The target is the transcriptional regulator MraZ from Eubacteriales.

Target sequence: MISFVKRPKKKIAFSASIQYNLNKSGERWREVEQSGLPLLPGQAVMLIGEYQHNIDPKGRVIVPAKFREDLGERFYITKGLDGCLFVLSGVEWERLQEKIRQMPISKARGLQRFFFSGAAEVEPDKQGRVLIPQQLRDYAQIQKDVAVIGASSRAEIWDAARWAEFNSGLTEESIAEAMDILEL

Starting binder sequence: DFEEFIRLYEMFQRLQELREEIEDKLLESGGENPPDYRRAYRILSILANYVFRRMQRYLERFAEEEEEDQ

The predicted pose of the binder on its target:
């Protein structure tokens, strides 16, 4: 038990450490029922973490192995909000399509063009890299350094400098403002 | 310490869920983003990142404690 708590390192280990600790909490709550343990707080596996990588000359970026466990062997990259790229599993991709399909046709056509016309279905190579098409790289203004982050149900790919700028809004004032709006 | 980390993790999950709910409302508006929803989306993103950074510091502290126990 004791050595089992000793820890993984760095950012990749961050995701593994979270899964380990969630399982341990679930085991404590489910000591009576073994067969149901994976259904506790870790029931839905979340994409979480931040990884810094480079885009190579062909336009390929590593998707962390931990994210690929949740995304599957084939997944989708499309335009995201705030100038990032969304990385969606097949399930999440279908969910997005269904949301748009339920909208009035006039709104749905614009969203279909935004999300679907430039989307890429990708399969990582042996090194875990996926090709990001040029048009998606242009949309996200990806230069060389990228941040691949977990956002719960999806991953996001950002140009590293733009990600840093986006995060530069973290001030005590902006946090207080956010808490007021959310009534926290 | 571990309990606080778990609390932050649950808060991060909740913030991301709220962010996705606002995202749905932005999509439903057809690209004419009401200022309140777009502002809320950005603020939720900032909060989620703040919580994530605090979680990251706990993991760093756990790693440091492991090294000190050598």
């Amino acid at each position: 038990m004791i050595s089992f708590v000793k820890r993984p390192k760095k950012k990749i280990a961050f995701s593994a450490s979270i899964q380990y600790n969630l399982n341990k909490s679930g085991e404590r709550w489910r000591e009576v029922e073994q067969s149901g343990l994976p259904l506790l707080p870790g029931q839905a596996v979340m994409l979480i973490g931040e990884y810094q990588h480079n885009i190579d000359p062909k336009g390929r970026v590593i998707v962390p192995a931990k994210f690929r466990e949740d995304l599957g062997e084939r997944f989708y990259i499309t335009k995201g909000l705030d100038g990032c790229l969304f990385v969606l599993s097949g399930v999440e991709w279908e969910r997005l399509q269904e949301k748009i399909r339920q909208m009035p046709i006039s709104k749905a056509r614009g969203l279909q063009r935004f999300f679907f016309s430039g989307a890429a279905e990708v399969e990582p190579d042996k090194q875990g890299r996926v090709l990001i098409p040029q048009q998606l790289r242009d949309y996200a203004q990806i230069q060389k350094d990228v941040a691949v982050i977990g956002a719960s149900s999806r991953a996001e790919i950002w140009d590293a400098a733009r990600w840093a700028e986006f995060n530069s809004g973290l001030t005590e004032e902006s946090i207080a403002e956010a808490m007021d709006i959310l009534e926290l | 310490d571990f309990e606080e980390f778990i609390r932050l993790y649950e808060m991060f999950q909740r913030l991301q869920e709220l962010r996705e709910e606002i995202e749905d409302k932005l999509l439903e508006s057809g690209g004419e983003n009401p200022p309140d929803y777009r502002r809320a989306y950005r603020i939720l993103s900032i909060l989620a990142n703040y919580v994530f950074r605090r979680m990251q510091r706990y993991l760093e502290r756990f790693a440091e404690e492991e090294e000190e126990d050598q």

All structures and outcomes described here are computed rather than measured.

## Design 1: M55->Q

In silico, M55->Q should leave affinity for the target about unchanged. Neither this helix 2 variant nor the starting binder is placed reliably on the target, so contacts cannot be compared. The starting binder remains the running best.

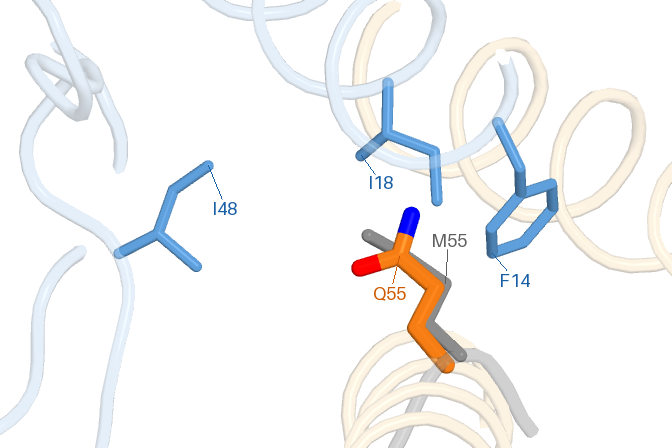
M55->Q with target F14, I18 and I48, showing the old side chain in gray, the new one in orange and target residues in blue. These views use one predicted model apiece and draw its polar contacts as dashes; a bond that most other predictions lack is treated as absent in the text.

## Design 2: L27->E

For binding to the target, L27->E is predicted to be unfavorable. A hydrophobic side chain in helix 1 becomes charged, but with no dependable binding mode before or after, contacts cannot explain the loss. L27 stays.

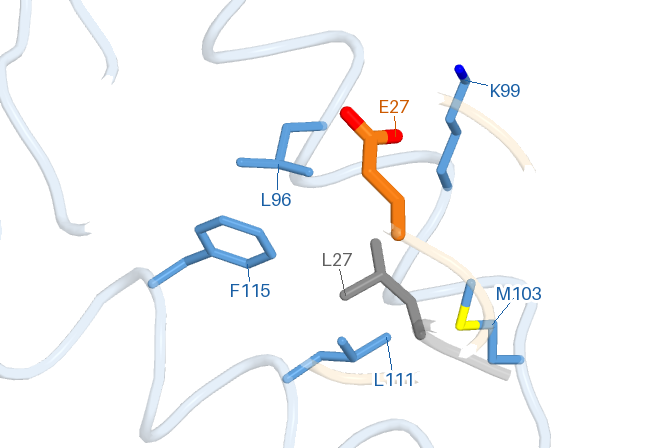
L27->E with target L96, K99, M103, L111 and F115.

## Design 3: S29->V/L44->I

With S29->V/L44->I, predicted binding stays much as before. The substitutions put beta-branched side chains in the loop and helix 2, respectively, and the binder's placement remains uncertain. Neither is kept.

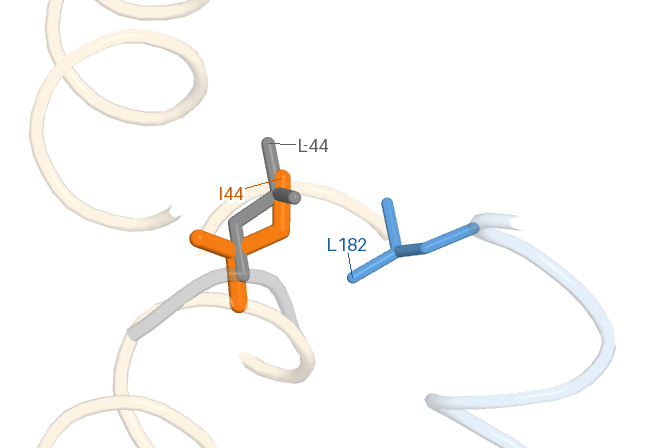
L44->I with target L182.

## Design 4: G30->E

The complex with the binder bearing G30->E is likely tighter than with the running best. The binder now adopts a well-defined pose, with its loop residue E30 against target K107. Glutamate may help by complementing the lysine's charge or by restricting a flexible loop. The substitution is carried forward.

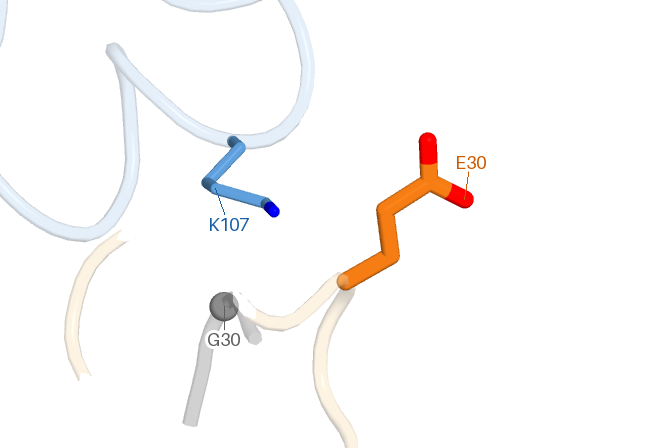
G30->E with target K107.

## Design 5: Y9->F/L59->S

Y9->F/L59->S is likely an improvement. In helix 1, Y9 lies against target L22 and M46, whereas F9 meets I18 and M46 in a shifted pose. In helix 2, L59 touches target I18, while S59 has no stable partner. Removing the tyrosine hydroxyl may suit this hydrophobic patch, but the two effects cannot be separated. Both substitutions are kept.

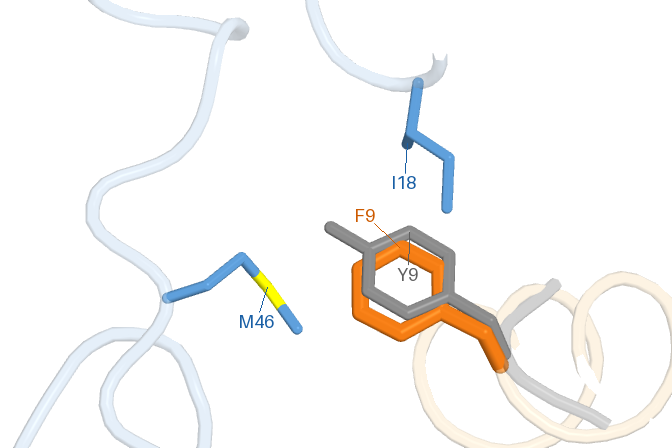
Y9->F with target I18 and M46, the old binder superimposed on the new pose.

## Design 6: R19->V

In silico, R19->V should sharply lower affinity for the target. R19 in helix 1 forms a salt bridge with target E156, though it also lies near the like-charged target R154. With valine, the binder has no reliable placement, suggesting that the bridge outweighs any repulsion. R19 stays.

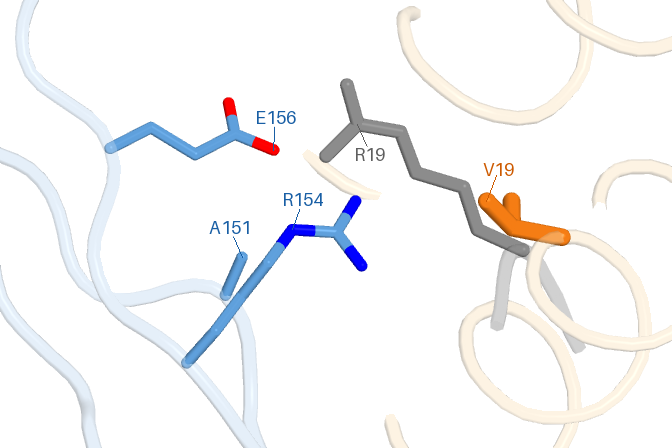
R19->V with target A151, R154 and E156.

## Design 7: E23->Q/Y41->F

The predicted effect of E23->Q/Y41->F on binding is strongly unfavorable. E23 in helix 1 touches target L81 and forms a salt bridge with target R154. Y41 in helix 2 rests on target L81 and D82 and hydrogen-bonds to the same arginine. Removing both charge and hydroxyl leaves no defined pose, plausibly because R154 loses these partners, though neither substitution is tested alone. Both are discarded.

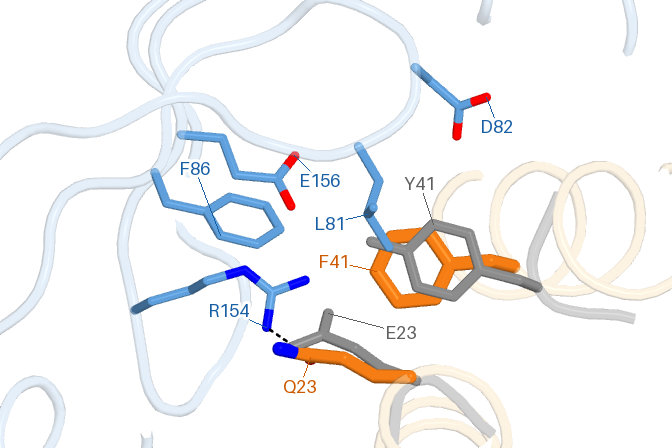
E23->Q/Y41->F with target L81, D82, F86, R154 and E156.

## Design 8: E30->G

After the reversion E30->G, the modelled complex is about as strong as before. The pose shifts, but glutamate and glycine alike only graze target K107. The earlier benefit of E30 thus seems to depend on the surrounding sequence or pose. The running best retains E30.

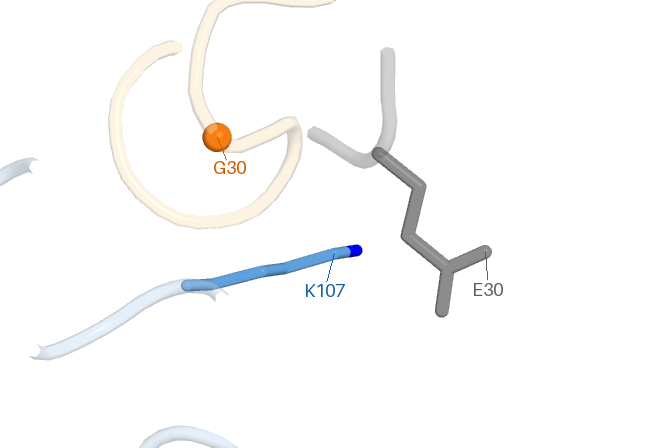
E30->G with target K107, the old binder superimposed on the new pose.

## Design 9: F12->V/Y41->H

The complex with the binder bearing F12->V/Y41->H is likely far looser than with the running best. F12 in helix 1 covers target M46 and I48, while binder Y41 engages target L81, D82 and R154. With the smaller replacements, no reliable pose emerges. Valine may underfill the hydrophobic patch, histidine may not reach R154, or both. Neither is kept.

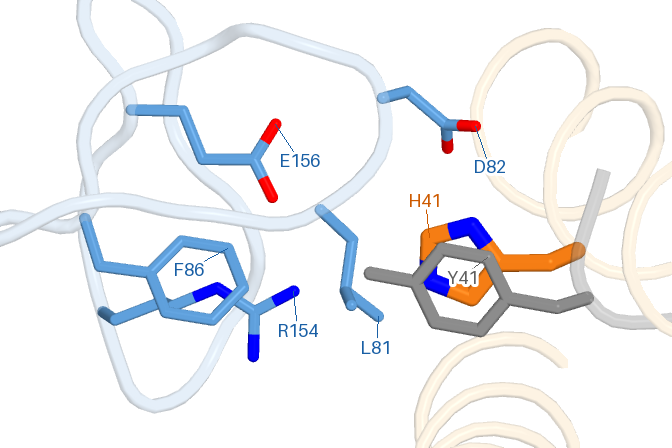
Y41->H with target L81, D82, F86, R154 and E156.

## Design 10: E20->S

E20->S is likely neutral. E20 in helix 1 hydrogen-bonds to target S153, whereas serine makes no persistent contact. The binder shifts and its N49 meets target N167, so the lost bond appears either dispensable or compensated. E20 stays.

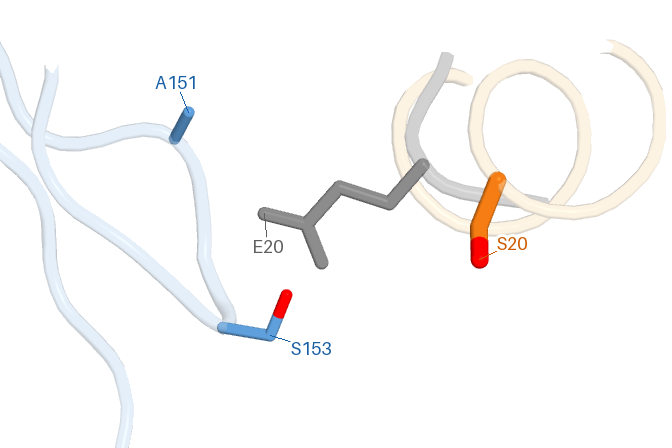
E20->S with target A151 and S153.

## Design 11: A40->K

In silico, A40->K should raise affinity for the target. A40 in helix 2 has no stable partner, but lysine reaches target L182, probably using its long aliphatic stem. As the pose shifts, binder I6, N49 and Q56 gain contacts with target W29, N167 and F14, respectively, so the benefit may be distributed. K40 is carried forward.

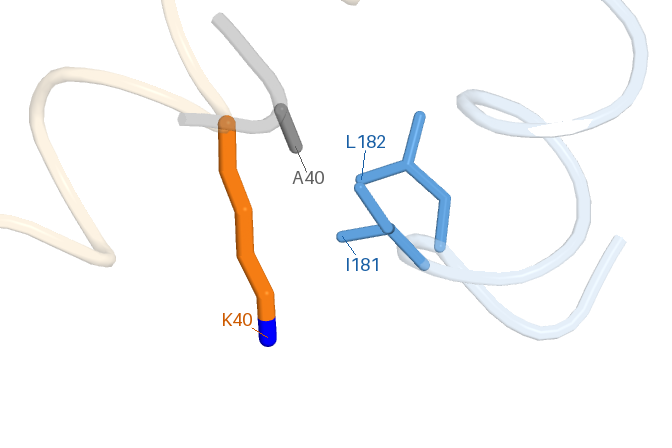
A40->K with target I181 and L182.

## Design 12: E20->L

For binding, E20->L is computed to be unfavorable. Leucine gives up the hydrogen bond to target S153 and only brushes S153 and R154. In the altered pose, binder I43 gains target S174, but binder F52, Q56 and S59 all leave target F14. Since serine is tolerated here, hydrophobic bulk at a polar site and the accompanying shift are likelier causes than the missing bond. E20 stays.

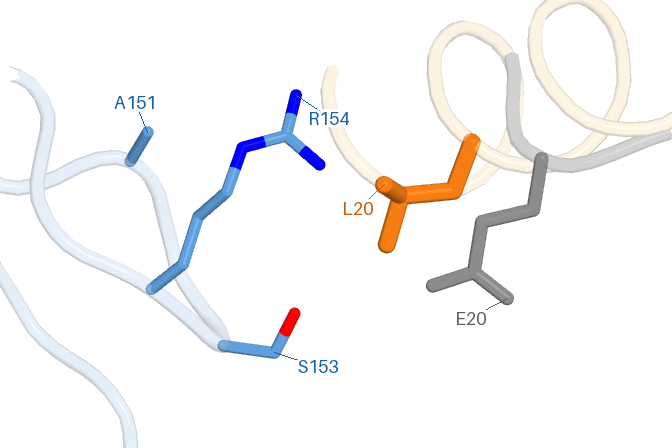
E20->L with target A151, S153 and R154.

## Design 13: Q56->W

Owing to Q56->W, the complex is expected to weaken. Q56 in helix 2 lies against target F14, whereas tryptophan meets target N21. The binder moves, separating its I6 from target W29 and its F52 from target F14. The indole may be too large for the previous arrangement. Q56 stays.

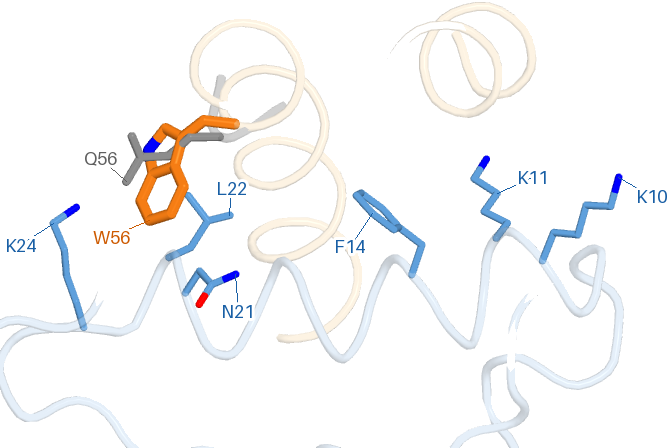
Q56->W with target K10, K11, F14, N21, L22 and K24.

## Design 14: I43->V

The complex with the binder bearing I43->V is likely about as tight as with the running best. This helix 2 position keeps target A178 and trades L182 for I181, so either aliphatic residue seems adequate. A shift in pose separates binder I6 from target W29 and breaks the salt bridge from binder R42 to target D82, at little apparent cost. I43 stays.

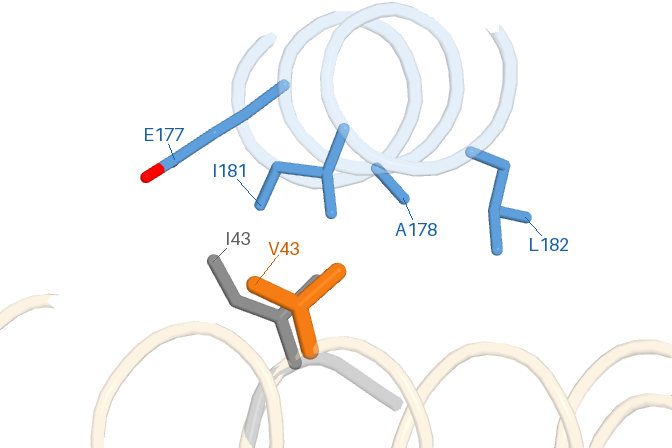
I43->V with target E177, A178, I181 and L182.

## Design 15: F12->H

F12->H likely makes little difference. Histidine keeps target I48 but loses M46, while binder Y41 and S59 lose their contacts with target D82 and F14, respectively. A flat ring against I48 may be sufficient here. F12 stays.

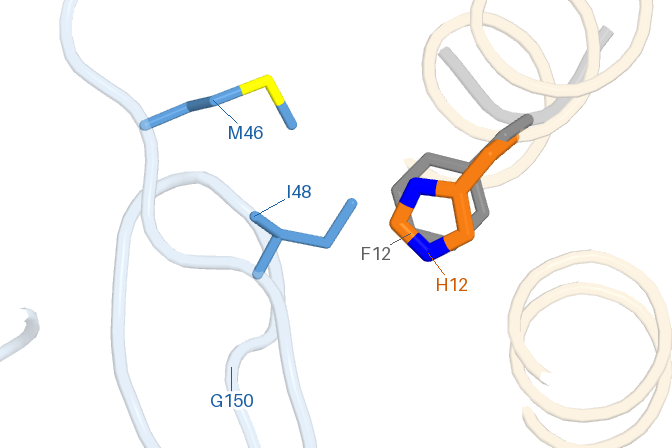
F12->H with target M46, I48 and G150.

## Design 16: I46->Q

In silico, I46->Q should increase affinity for the target. Glutamine preserves this helix 2 position's packing against target F166 and L170 and adds a hydrogen bond to the F166 backbone. Binder L47 also gains contact with target L170. Adding a polar bond without sacrificing packing plausibly explains the gain, and Q46 is kept.

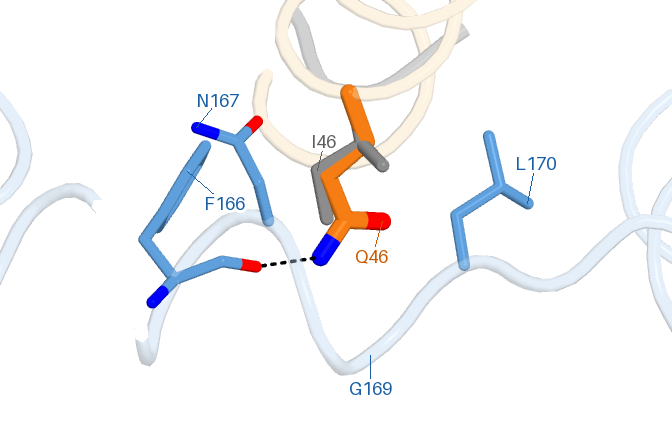
I46->Q with target F166, N167, G169 and L170.

## Overall best design

The overall best carries Y9->F/G30->E/A40->K/I46->Q/L59->S and is predicted to bind far better than the starting binder.

Final binder sequence: DFEEFIRLFEMFQRLQELREEIEDKLLESEGENPPDYRRKYRILSQLANYVFRRMQRYSERFAEEEEEDQ

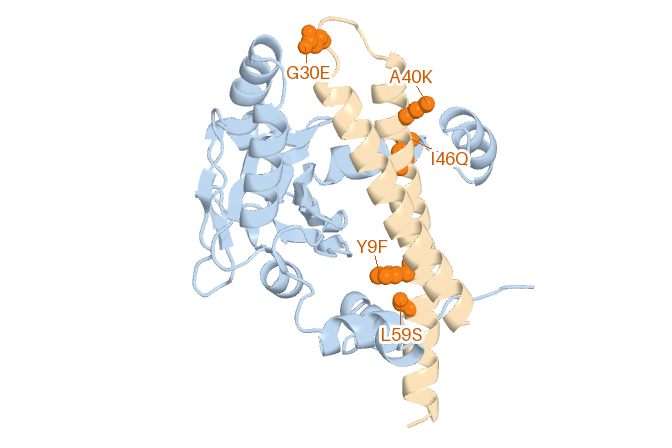
The final complex, with the target pale blue, the binder pale orange and side chains that differ from the start as orange spheres.

The predictions favor a binder that combines charge pairing with hydrophobic packing. At the polar site, they favor cationic R19 opposite target E156, and acidic E23 and hydroxyl-bearing Y41 around target R154, although the last two are changed only in paired substitutions.

In helix 1, the rings of F9 and F12 cover target M46 and I48, and aliphatic L27 meets target L111 and F115, which may explain why glutamate fares worse there. In helix 2, the predictions favor a long side chain at 40 and an aliphatic one at 43 against target I181 and L182, a residue at 46 that both packs and hydrogen-bonds to the backbone of target F166, and F52 and Q56 close to target F14.

They disfavor negative charge at binder position 27, hydrophobic bulk at 20, a large ring at 56 and, above all, removal of the polar partners of target R154 and E156.